# Side-chain preferences of an antibody Fv against a Nitrospirota monooxygenase

The antibody covered a surface on a Nitrospirota monooxygenase made up of a helix with aromatic and acidic side chains, a proline-containing loop just beyond it, and a short hydrophobic stretch between strands. All structures and binding outcomes here were predicted in silico from a model's scoring of the interface, and none was measured.

Target sequence (possibly a single domain): MALDHSTDTPGGFQVRHRALGVFQGSSIGLAFWHPSSHMPEYGLCRFATEAKAQDYVDFLSSPACPEPLNRADLIVEPFDHTEHDRLTTEHPQASAWETPL

Starting heavy and light chains: VH: QVQLVQSGAEVKKPGSSVKVSCKASGGTFRFLIISWVRQAPGQGLEWMGWIFSGLDLTNYAQKFQGRVIITADESSNTAYMELNSLKSEDTAVYYCAKQLLVPSGLFGGFRFAGLDIWGQGTMVTVSS VL: DIVLTQTPLSLPVSLGDQASISCRSSQSLVILGIPSPLHWYLQKPGQSPKLLIYKTSDRASGVPDRFSGSGSGTDFTLKISRVEAEDLGVYFCSQISKGSSTTFGAGTKLELK

A model of the two together, with the target as the first chain:
Amino acid sequence: MALDHSTDTPGGFQVRHRALGVFQGSSIGLAFWHPSSHMPEYGLCRFATEAKAQDYVDFLSSPACPEPLNRADLIVEPFDHTEHDRLTTEHPQASAWETPL
Amino acid sequence: QVQLVQSGAEVKKPGSSVKVSCKASGGTFRFLIISWVRQAPGQGLEWMGWIFSGLDLTNYAQKFQGRVIITADESSNTAYMELNSLKSEDTAVYYCAKQLLVPSGLFGGFRFAGLDIWGQGTMVTVSS
Amino acid sequence: DIVLTQTPLSLPVSLGDQASISCRSSQSLVILGIPSPLHWYLQKPGQSPKLLIYKTSDRASGVPDRFSGSGSGTDFTLKISRVEAEDLGVYFCSQISKGSSTTFGAGTKLELK
């Protein structure tokens, strides 16, 4: 974990859904969302730039996404490094999520 | 619809690196998820990793972690797979393939399905 | 890591035969309420693999209905109701595991006896 870019590189962005919470990445081919206060087993997904996070929002709200999400429900916001560091410390298995999946 | 065209065959010496290209046409490149899969002569298929092209988000198979670098260039609609520290057992056909996305069946969004569109393959031979 | 074990490794057939190929997973692929992420490919001689079946039983675009997939848990099956010459080649199963990583079975060669 000493080389975790999310802890050693300030900045970055995350994608929040009004109802589903923050995009955590994917596992077993499924996208995961988590209100950070309810399921701390997962890390937060970090996008290096606002443009990349916005590209993901564009994808989620486009026909390329099989079940498109409503753009009005999606928010690009600064990555919460404090919450990520807390989750990584409390849940070492979750710290394997340093990029979205 | 989406088509993937790969770079030509390569002959490499042990210890060197190879970078195979995969040019996409059709669809929206920045929304494509491209996997790399290799096949040694007479052997089965071995997944190496994927990239979410426009997001520059990657996931690598544990076996290749530290040796493989998968990248994408939006300006040329091209994904790349670079394999370092080549050995003779890296002799294989290398494929790029598009990840099929389907409805998640849960709260909207998507899930990964199989690999529905494949490039033609690139033979990489590692010999002294 | 999830290991997929295919049987048989070689399946000699006559044209018109029914063929059945097994894929067994070292771990359960059950996901509550949705189909298992188990997929099937055909690689014809000298060609790239082609997706046949995804999510256990869904046929990919252009795949004839003589191909069917089934199974749950650890045991999955691909069936071909009447083998045609164009069906010859190597069949691979695959699954998606944690981190959305993929593994493949070793393959089953469908060949004329």
């Amino acid at each position: 974990m000493a080389l975790d870019h999310s802890t050693d590189t300030p900045g970055g962005f995350q994608v929040r859904h009004r109802a589903l919470g923050v995009f955590q990445g994917s596992s077993i081919g499924l996208a995961f969302w988590h209100p950070s206060s309810h399921m701390p087993e997962y890390g937060l997904c970090r996008f290096a730039t606002e443009a990349k996070a916005q590209d993901y929002v564009d994808f989620l709200s486009s026909p390329a996404c099989p079940e498109p999400l409503n753009r009005a429900d999606l928010i690009v916001e600064p990555f919460d490094h404090t919450e990520h560091d807390r989750l990584t410390t409390e849940h070492p298995q979750a710290s394997a999520w340093e990029t979205p999946l | 619809q989406v088509q993937l065209v790969q770079s030509g065959a390569e002959v490499k010496k042990p210890g060197s690196s190879v970078k195979v290209s995969c040019k996409a046409s059709g669809g929206t490149f920045r929304f494509l998820i491209i996997s790399w899969v290799r096949q040694a002569p007479g052997q089965g298929l071995e997944w190496m990793g994927w990239i979410f092209s426009g997001l520059d988000l990657t996931n690598y198979a544990q076996k290749f972690q530290g040796r493989v670098i998968i990248t994408a260039d939006e300006s040329s609609n091209t994904a790349y797979m670079e394999l370092n520290s080549l050995k003779s057992e890296d002799t294989a056909v290398y494929y790029c393939a598009k990840q099929l996305l389907v409805p998640s069946g849960l709260f909207g969004g998507f899930r990964f399905a199989g690999l529905d569109i494949w490039g033609q393959g690139t033979m990489v031979t590692v010999s002294s | 890591d999830i290991v997929l074990t295919q049987t048989p490794l070689s399946l000699p057939v006559s044209l018109g035969d029914q063929a059945s190929i097994s894929c067994r997973s070292s771990q359960s692929l059950v996901i509550l309420g949705i189909p298992s992420p188990l997929h099937w490919y055909l690689q014809k001689p000298g060609q790239s693999p082609k997706l046949l079946i995804y999510k256990t039983s869904d046929r990919a675009s252009g795949v004839p209905d003589r191909f069917s997939g089934s199974g749950s848990g650890t045991d999955f099956t691909l069936k071909i109701s009447r083998v045609e010459a164009e069906d010859l080649g190597v069949y691979f199963c695959s699954q998606i595991s944690k981190g959305s990583s993929t593994t493949f079975g070793a393959g089953t060669k469908l060949e004329l006896k």

Numbering is sequential along each chain. Substitutions are always in the antibody, and other residues without a heavy-chain or light-chain label belong to the target.

At the start, heavy-chain Phe31, Phe52 and Leu55 lay along the helix containing Tyr56 and Phe59, where heavy-chain Arg30 formed salt bridges with Asp55 and Asp58. CDR-H3 reached from Pro66 and Glu67 across to Gly29 and Leu30, and the light chain met Ser26 through Leu30. The starting design served as the initial running best.

1. Heavy-chain Pro103Tyr/Gly105Asn with light-chain Lys98Asn sent computed binding sharply down. The proline had rested against Pro66 and Glu67, while the glycine and lysine had only grazed the target. No reliable pose emerged, so the new contacts were unknown. Replacing both a proline and a glycine may have disturbed the shape of CDR-H3.

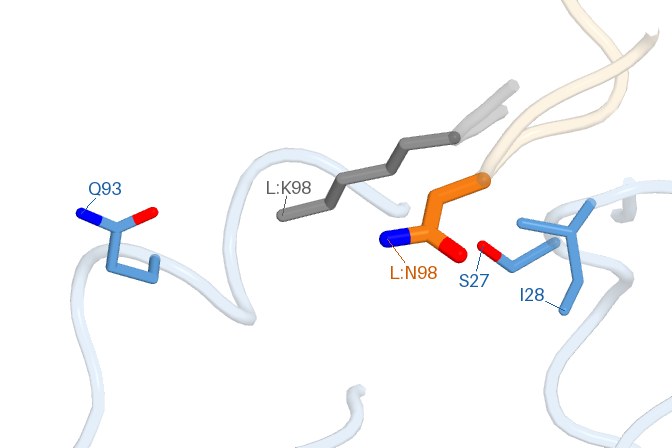
Light-chain Lys98Asn, overlaid on the earlier pose near target Ser27, Ile28 and Gln93, with the old side chain gray, the new one orange and target residues blue. The close-ups each come from a single predicted structure, whose polar contacts are dashed; the discussion ignores those that don't recur across predictions.

2. Light-chain Ser97Gly raised computed binding greatly and became the running best. The serine in CDR-L3 had only brushed Ile28, whereas the glycine formed a backbone-to-backbone hydrogen bond with it. Glycine's small size and flexibility probably let the main chains meet. Elsewhere, heavy-chain Trp50 moved from Leu101 to Trp97, which heavy-chain Leu57 also reached.

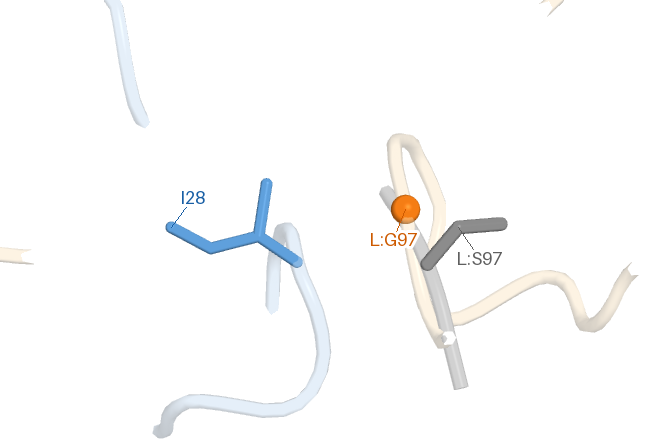
Light-chain Ser97Gly beside target Ile28.

3. Heavy-chain Val102Met with light-chain Ile34Met/Lys98Gln was far inferior by the score. Light-chain Met34 did not keep the isoleucine's packing on Leu30, and light-chain Gln98 lacked the hydrogen bond that the lysine now made to the Gln93 backbone. Heavy-chain position 102 remained marginal to Pro66. Heavy-chain Trp50 also returned from Trp97 to Leu101.

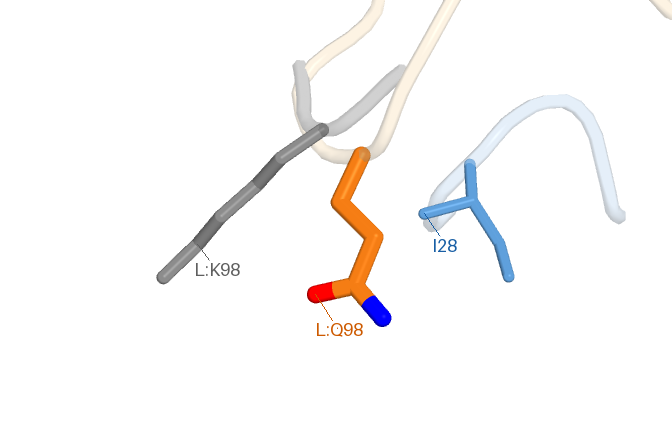
Light-chain Lys98Gln near target Ile28, with the earlier binder overlaid on the new pose.

4. With heavy-chain Gly54His/Phe112Ile and light-chain Lys98His, computed binding fell steeply. Heavy-chain His54 gained contacts with Asp55 and Phe59, but the pose shifted and heavy-chain Ile112 bonded to the backbone of Ile28 instead of Gly29. The Gln93 bond and Trp97 packing disappeared. The added contacts seemingly did not compensate for the displacement.

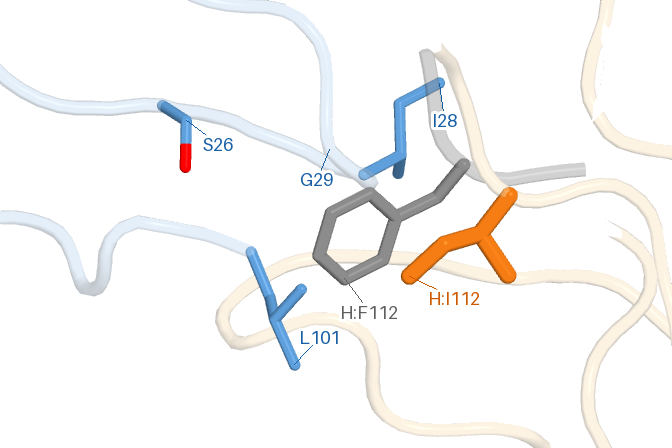
Heavy-chain Phe112Ile among target Ser26, Ile28, Gly29 and Leu101.

5. Heavy-chain Leu55Thr/Phe112Leu with light-chain Pro35Asn was superior by the score, and all three substitutions were carried into the new running best. The smaller threonine in CDR-H2 kept the packing on Asp55 and Tyr56 and added Phe47, which heavy-chain Leu57 also engaged. Heavy-chain Leu112 preserved both the packing and the backbone bond at Gly29. Light-chain position 35 had no stable contact before or after. A closer fit around Phe47 was plausible, although no substitution was tested alone.

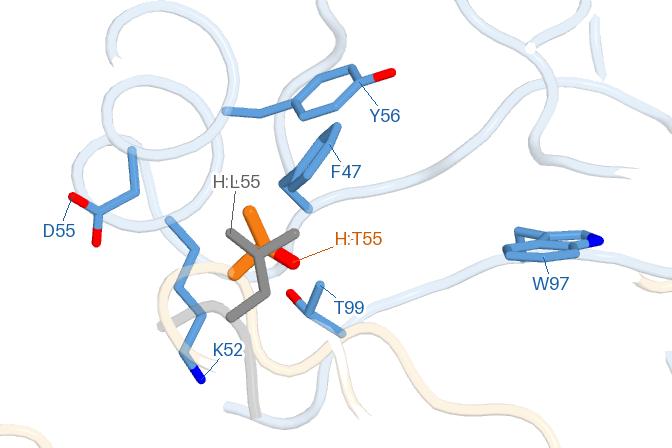
Heavy-chain Leu55Thr with target Phe47, Asp55 and Tyr56.

6. Computed binding dropped markedly for heavy-chain Gly54His/Leu57His/Leu112Thr. Heavy-chain His54 packed on Asp55, while heavy-chain His57 exchanged Cys45 for Pro100. The threonine kept the backbone bond to Gly29 but no longer packed there. Heavy-chain Trp50 left Trp97 and heavy-chain Thr55 left Phe47, suggesting that the more polar replacements fitted these surfaces less well.

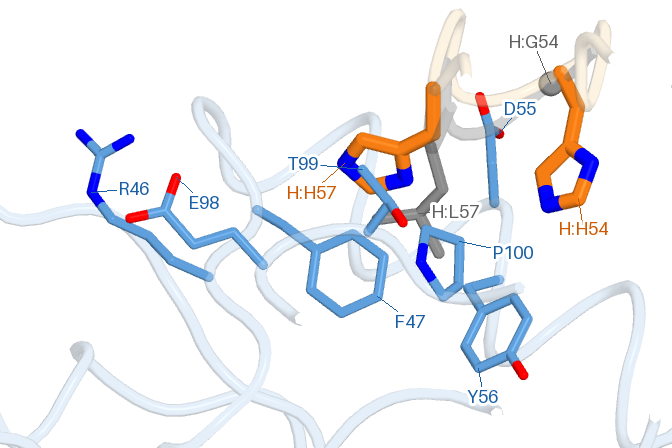
Heavy-chain Leu57His and Gly54His near target Phe47, Asp55, Thr99 and Pro100.

7. Heavy-chain Phe52Tyr/Val102Met/Gly109Val scored as far inferior. The phenylalanine had packed on Tyr56 and Phe59, the valine had skimmed Pro66, and the glycine had bonded to the Glu67 backbone. The variant could not be placed with confidence. A hydroxyl in the aromatic patch or a branched side chain at the glycine site could each have interfered.

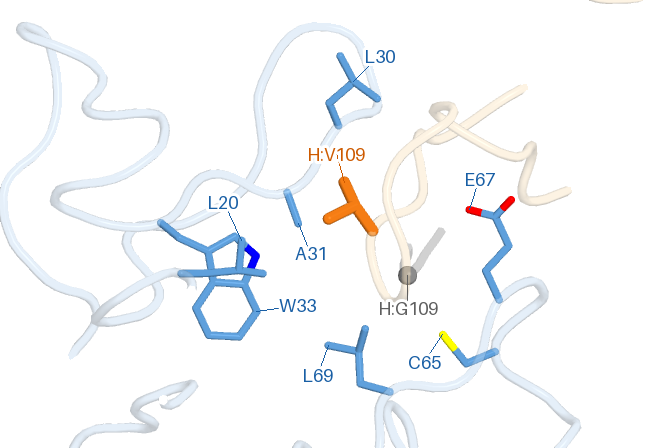
Heavy-chain Gly109Val, overlaid on the earlier pose near target Leu30, Ala31, Trp33 and Glu67.

8. Heavy-chain Gly109Leu alone lowered computed binding. The glycine's backbone bond to Glu67 gave way to glancing contacts with that residue and with Leu30 through Trp33. Neighbouring CDR-H3 residues found new contacts, but heavy-chain Ser104 lost a hydrogen bond to Glu67. The loop apparently had to rearrange to accommodate a side chain here.

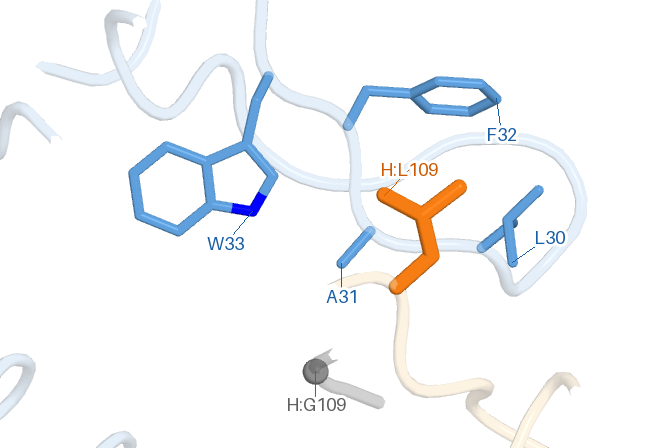
Heavy-chain Gly109Leu near target Leu30, Ala31, Phe32 and Trp33, with the earlier binder overlaid on the new pose.

9. Computed binding also went down with heavy-chain Phe52Leu. Leucine retained Phe59 but lost Tyr56, which heavy-chain Leu57 picked up. The salt bridge from heavy-chain Arg30 to Asp55 broke, and contacts with Trp97 and Phe47 were lost. A flat ring seemed better able than leucine to span both aromatic residues of the helix.

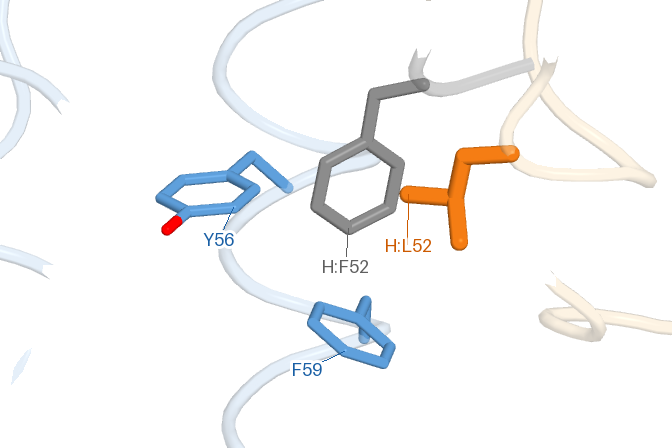
Heavy-chain Phe52Leu against target Tyr56 and Phe59.

10. Heavy-chain Phe31Tyr with light-chain Gly97Leu/Ser100Arg produced a large fall in computed binding. The tyrosine held Phe59 and Ala64 but released Asp58 and Ser62. Light-chain Leu97 lost the backbone bond to Ile28, and the arginine lost the serine's hydrogen bonds to Ser26, Ser27 and Gly29. Bulky side chains probably kept CDR-L3 from lying close to this stretch.

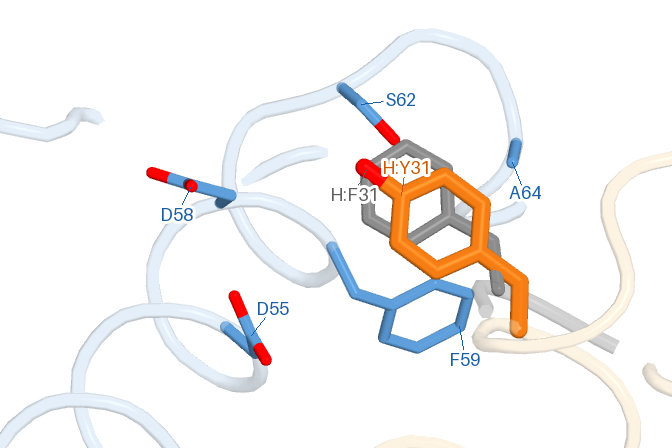
Heavy-chain Phe31Tyr beside target Asp58, Phe59, Ser62 and Ala64.

11. The design with heavy-chain Gly54Ala/Phe110Ser/Leu112Phe was much inferior by the score. Heavy-chain Phe110 had filled a hydrophobic site lined by Ala31, Tyr56, Phe59, Leu60, Cys65 and Pro66. Serine reached only Pro66, and the pose moved. The other substituted positions kept their contacts, making the vacated site the likeliest cause.

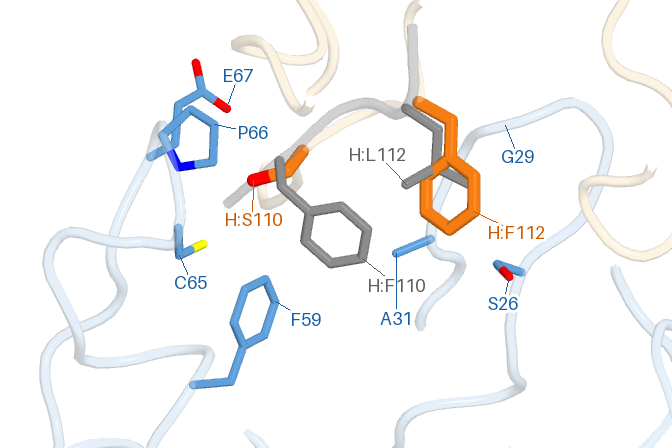
Heavy-chain Phe110Ser and Leu112Phe with target Gly29, Ala31, Phe59 and Pro66.

12. On its own, heavy-chain Arg111Ile drove computed binding far down. Isoleucine kept the packing on Leu30 and added Ile28, but heavy-chain Phe110 lost Ala31, and CDR-H2 lost Trp97 and Cys45. The arginine had shown no salt bridge to the target, so the local contacts did not explain the size of the fall. The branched replacement may have altered the loop's conformation.

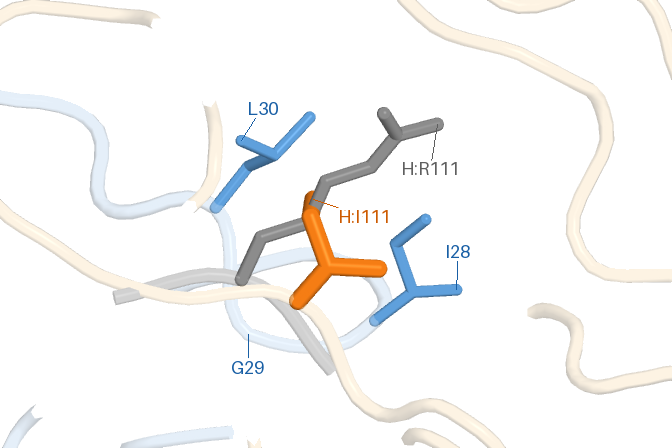
Heavy-chain Arg111Ile near target Ile28, Gly29 and Leu30.

13. For heavy-chain Leu57Asn/Leu106Val with light-chain Ile31Tyr, computed binding was much lower. Asparagine abandoned Cys45, Phe47 and Thr99 for Pro100, as might be expected of a polar residue at a largely nonpolar patch. The valine lost a faint contact with Leu30, while the tyrosine still packed on Ile28. Heavy-chain Trp50 again left Trp97.

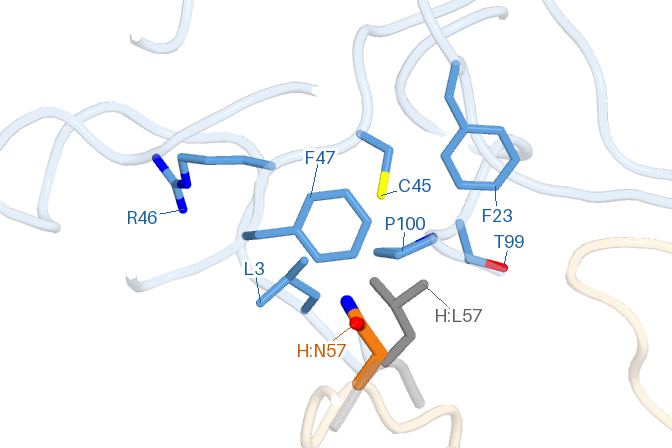
Heavy-chain Leu57Asn near target Cys45, Phe47, Thr99 and Pro100.

14. Heavy-chain Pro103Arg/Phe110Thr/Arg111Lys proved far inferior by the score. These CDR-H3 positions had contacted Pro66 and Glu67, the hydrophobic site, and Leu30, respectively. No dependable pose was obtained. Removal of the phenylalanine ring was a reasonable suspect, as in design 11, but was not isolated.

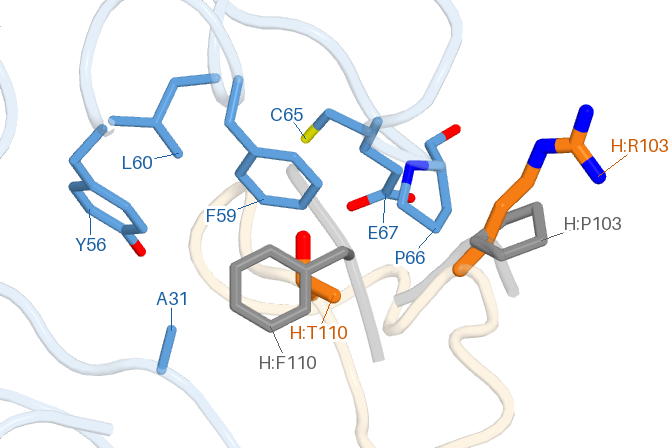
Heavy-chain Phe110Thr and Pro103Arg with target Tyr56, Phe59, Pro66 and Glu67.

15. Computed binding declined with heavy-chain Gly108Leu/Leu112Val and light-chain Gly99Val. Heavy-chain Leu108 packed on Trp33 and made backbone hydrogen bonds to Trp33 and Glu67, while heavy-chain Val112 held Gly29. Light-chain Val99, however, lost the glycine's backbone bonds to Ser27 and Tyr42, and heavy-chain Phe110 lost Cys65. These losses apparently outweighed the gains.

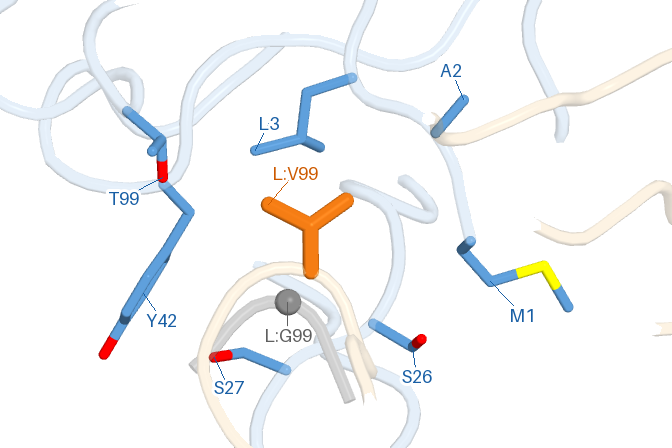
Light-chain Gly99Val near target Ser26, Ser27, Tyr42 and Thr99.

16. Heavy-chain Pro103Asp/Leu106Asn with light-chain Ser100Val was inferior by the score. The aspartate lost Pro66 and placed a negative charge beside Glu67, although the asparagine gained a backbone bond to that glutamate. Valine, lacking a hydroxyl, kept none of the serine's hydrogen bonds. Heavy-chain Phe110 also lost Ala31, Leu60 and Cys65, so several causes were possible.

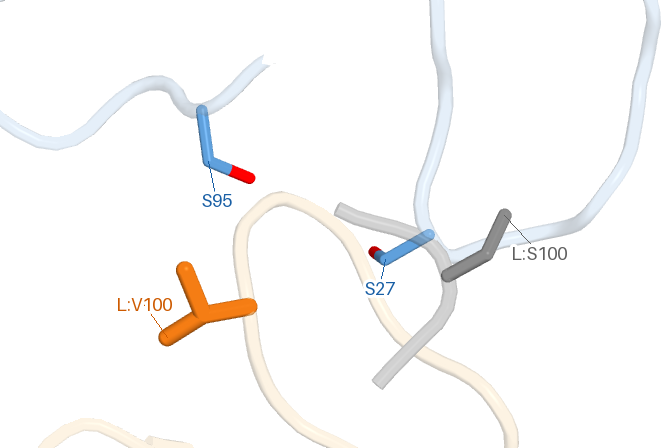
Light-chain Ser100Val near target Ser27 and Ser95, with the earlier binder overlaid on the new pose.

17. Heavy-chain Phe31Tyr/Leu57Phe with light-chain Gly99Ser took computed binding down substantially. This time the tyrosine kept all the contacts of the original ring. Heavy-chain Phe57 retained only Cys45, and light-chain Ser99 lost the bonds to Ser27 and Tyr42. Packing on Trp97 was lost as well. Extra bulk at the latter two positions was the more likely explanation.

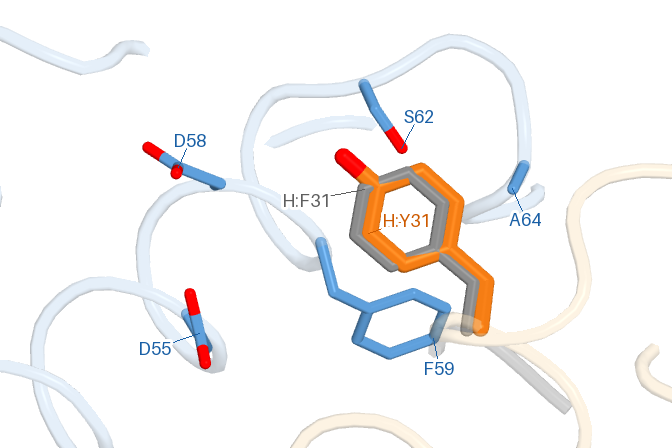
Heavy-chain Phe31Tyr with target Asp55, Asp58, Phe59, Ser62 and Ala64.

Design 5 was the best overall, combining heavy-chain Leu55Thr/Phe112Leu with light-chain Pro35Asn/Ser97Gly. Its computed binding was far above that of the start, and its interface was predicted with confidence.

Final sequences: VH: QVQLVQSGAEVKKPGSSVKVSCKASGGTFRFLIISWVRQAPGQGLEWMGWIFSGTDLTNYAQKFQGRVIITADESSNTAYMELNSLKSEDTAVYYCAKQLLVPSGLFGGFRLAGLDIWGQGTMVTVSS VL: DIVLTQTPLSLPVSLGDQASISCRSSQSLVILGINSPLHWYLQKPGQSPKLLIYKTSDRASGVPDRFSGSGSGTDFTLKISRVEAEDLGVYFCSQIGKGSSTTFGAGTKLELK

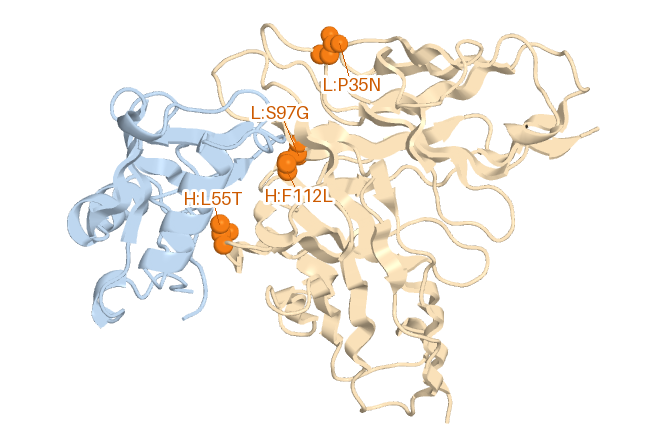
The final complex, with the target pale blue, the binder pale orange and side chains differing from the start as orange spheres.

Overall, the predictions favored aromatic rings around Tyr56 and Phe59, supplied by heavy-chain Phe31, Phe52 and Phe110, with heavy-chain Arg30 facing the helix's aspartates. Near Phe47 they favored heavy-chain Thr55 and Leu57, while heavy-chain Trp50 sat on Trp97, a contact lost in many inferior designs. Close backbone approaches suited glycine at heavy-chain 109 and light-chain 97 and 99, alongside the small hydroxyl side chain of light-chain Ser100. Heavy-chain Pro103 against Pro66, heavy-chain Arg111 on Leu30 and heavy-chain Leu112 on Gly29 completed the CDR-H3 surface, with light-chain Ile31 and Ile34 covering Ile28 and Leu30.

Single substitutions argued most directly against leucine at heavy-chain 52 or 109 and isoleucine at heavy-chain 111. Less certainly, because the changes came in groups, the predictions disfavored small polar residues at heavy-chain 110, polar or aromatic residues at heavy-chain 57, negative charge beside Glu67, and added bulk at the CDR-L3 glycines.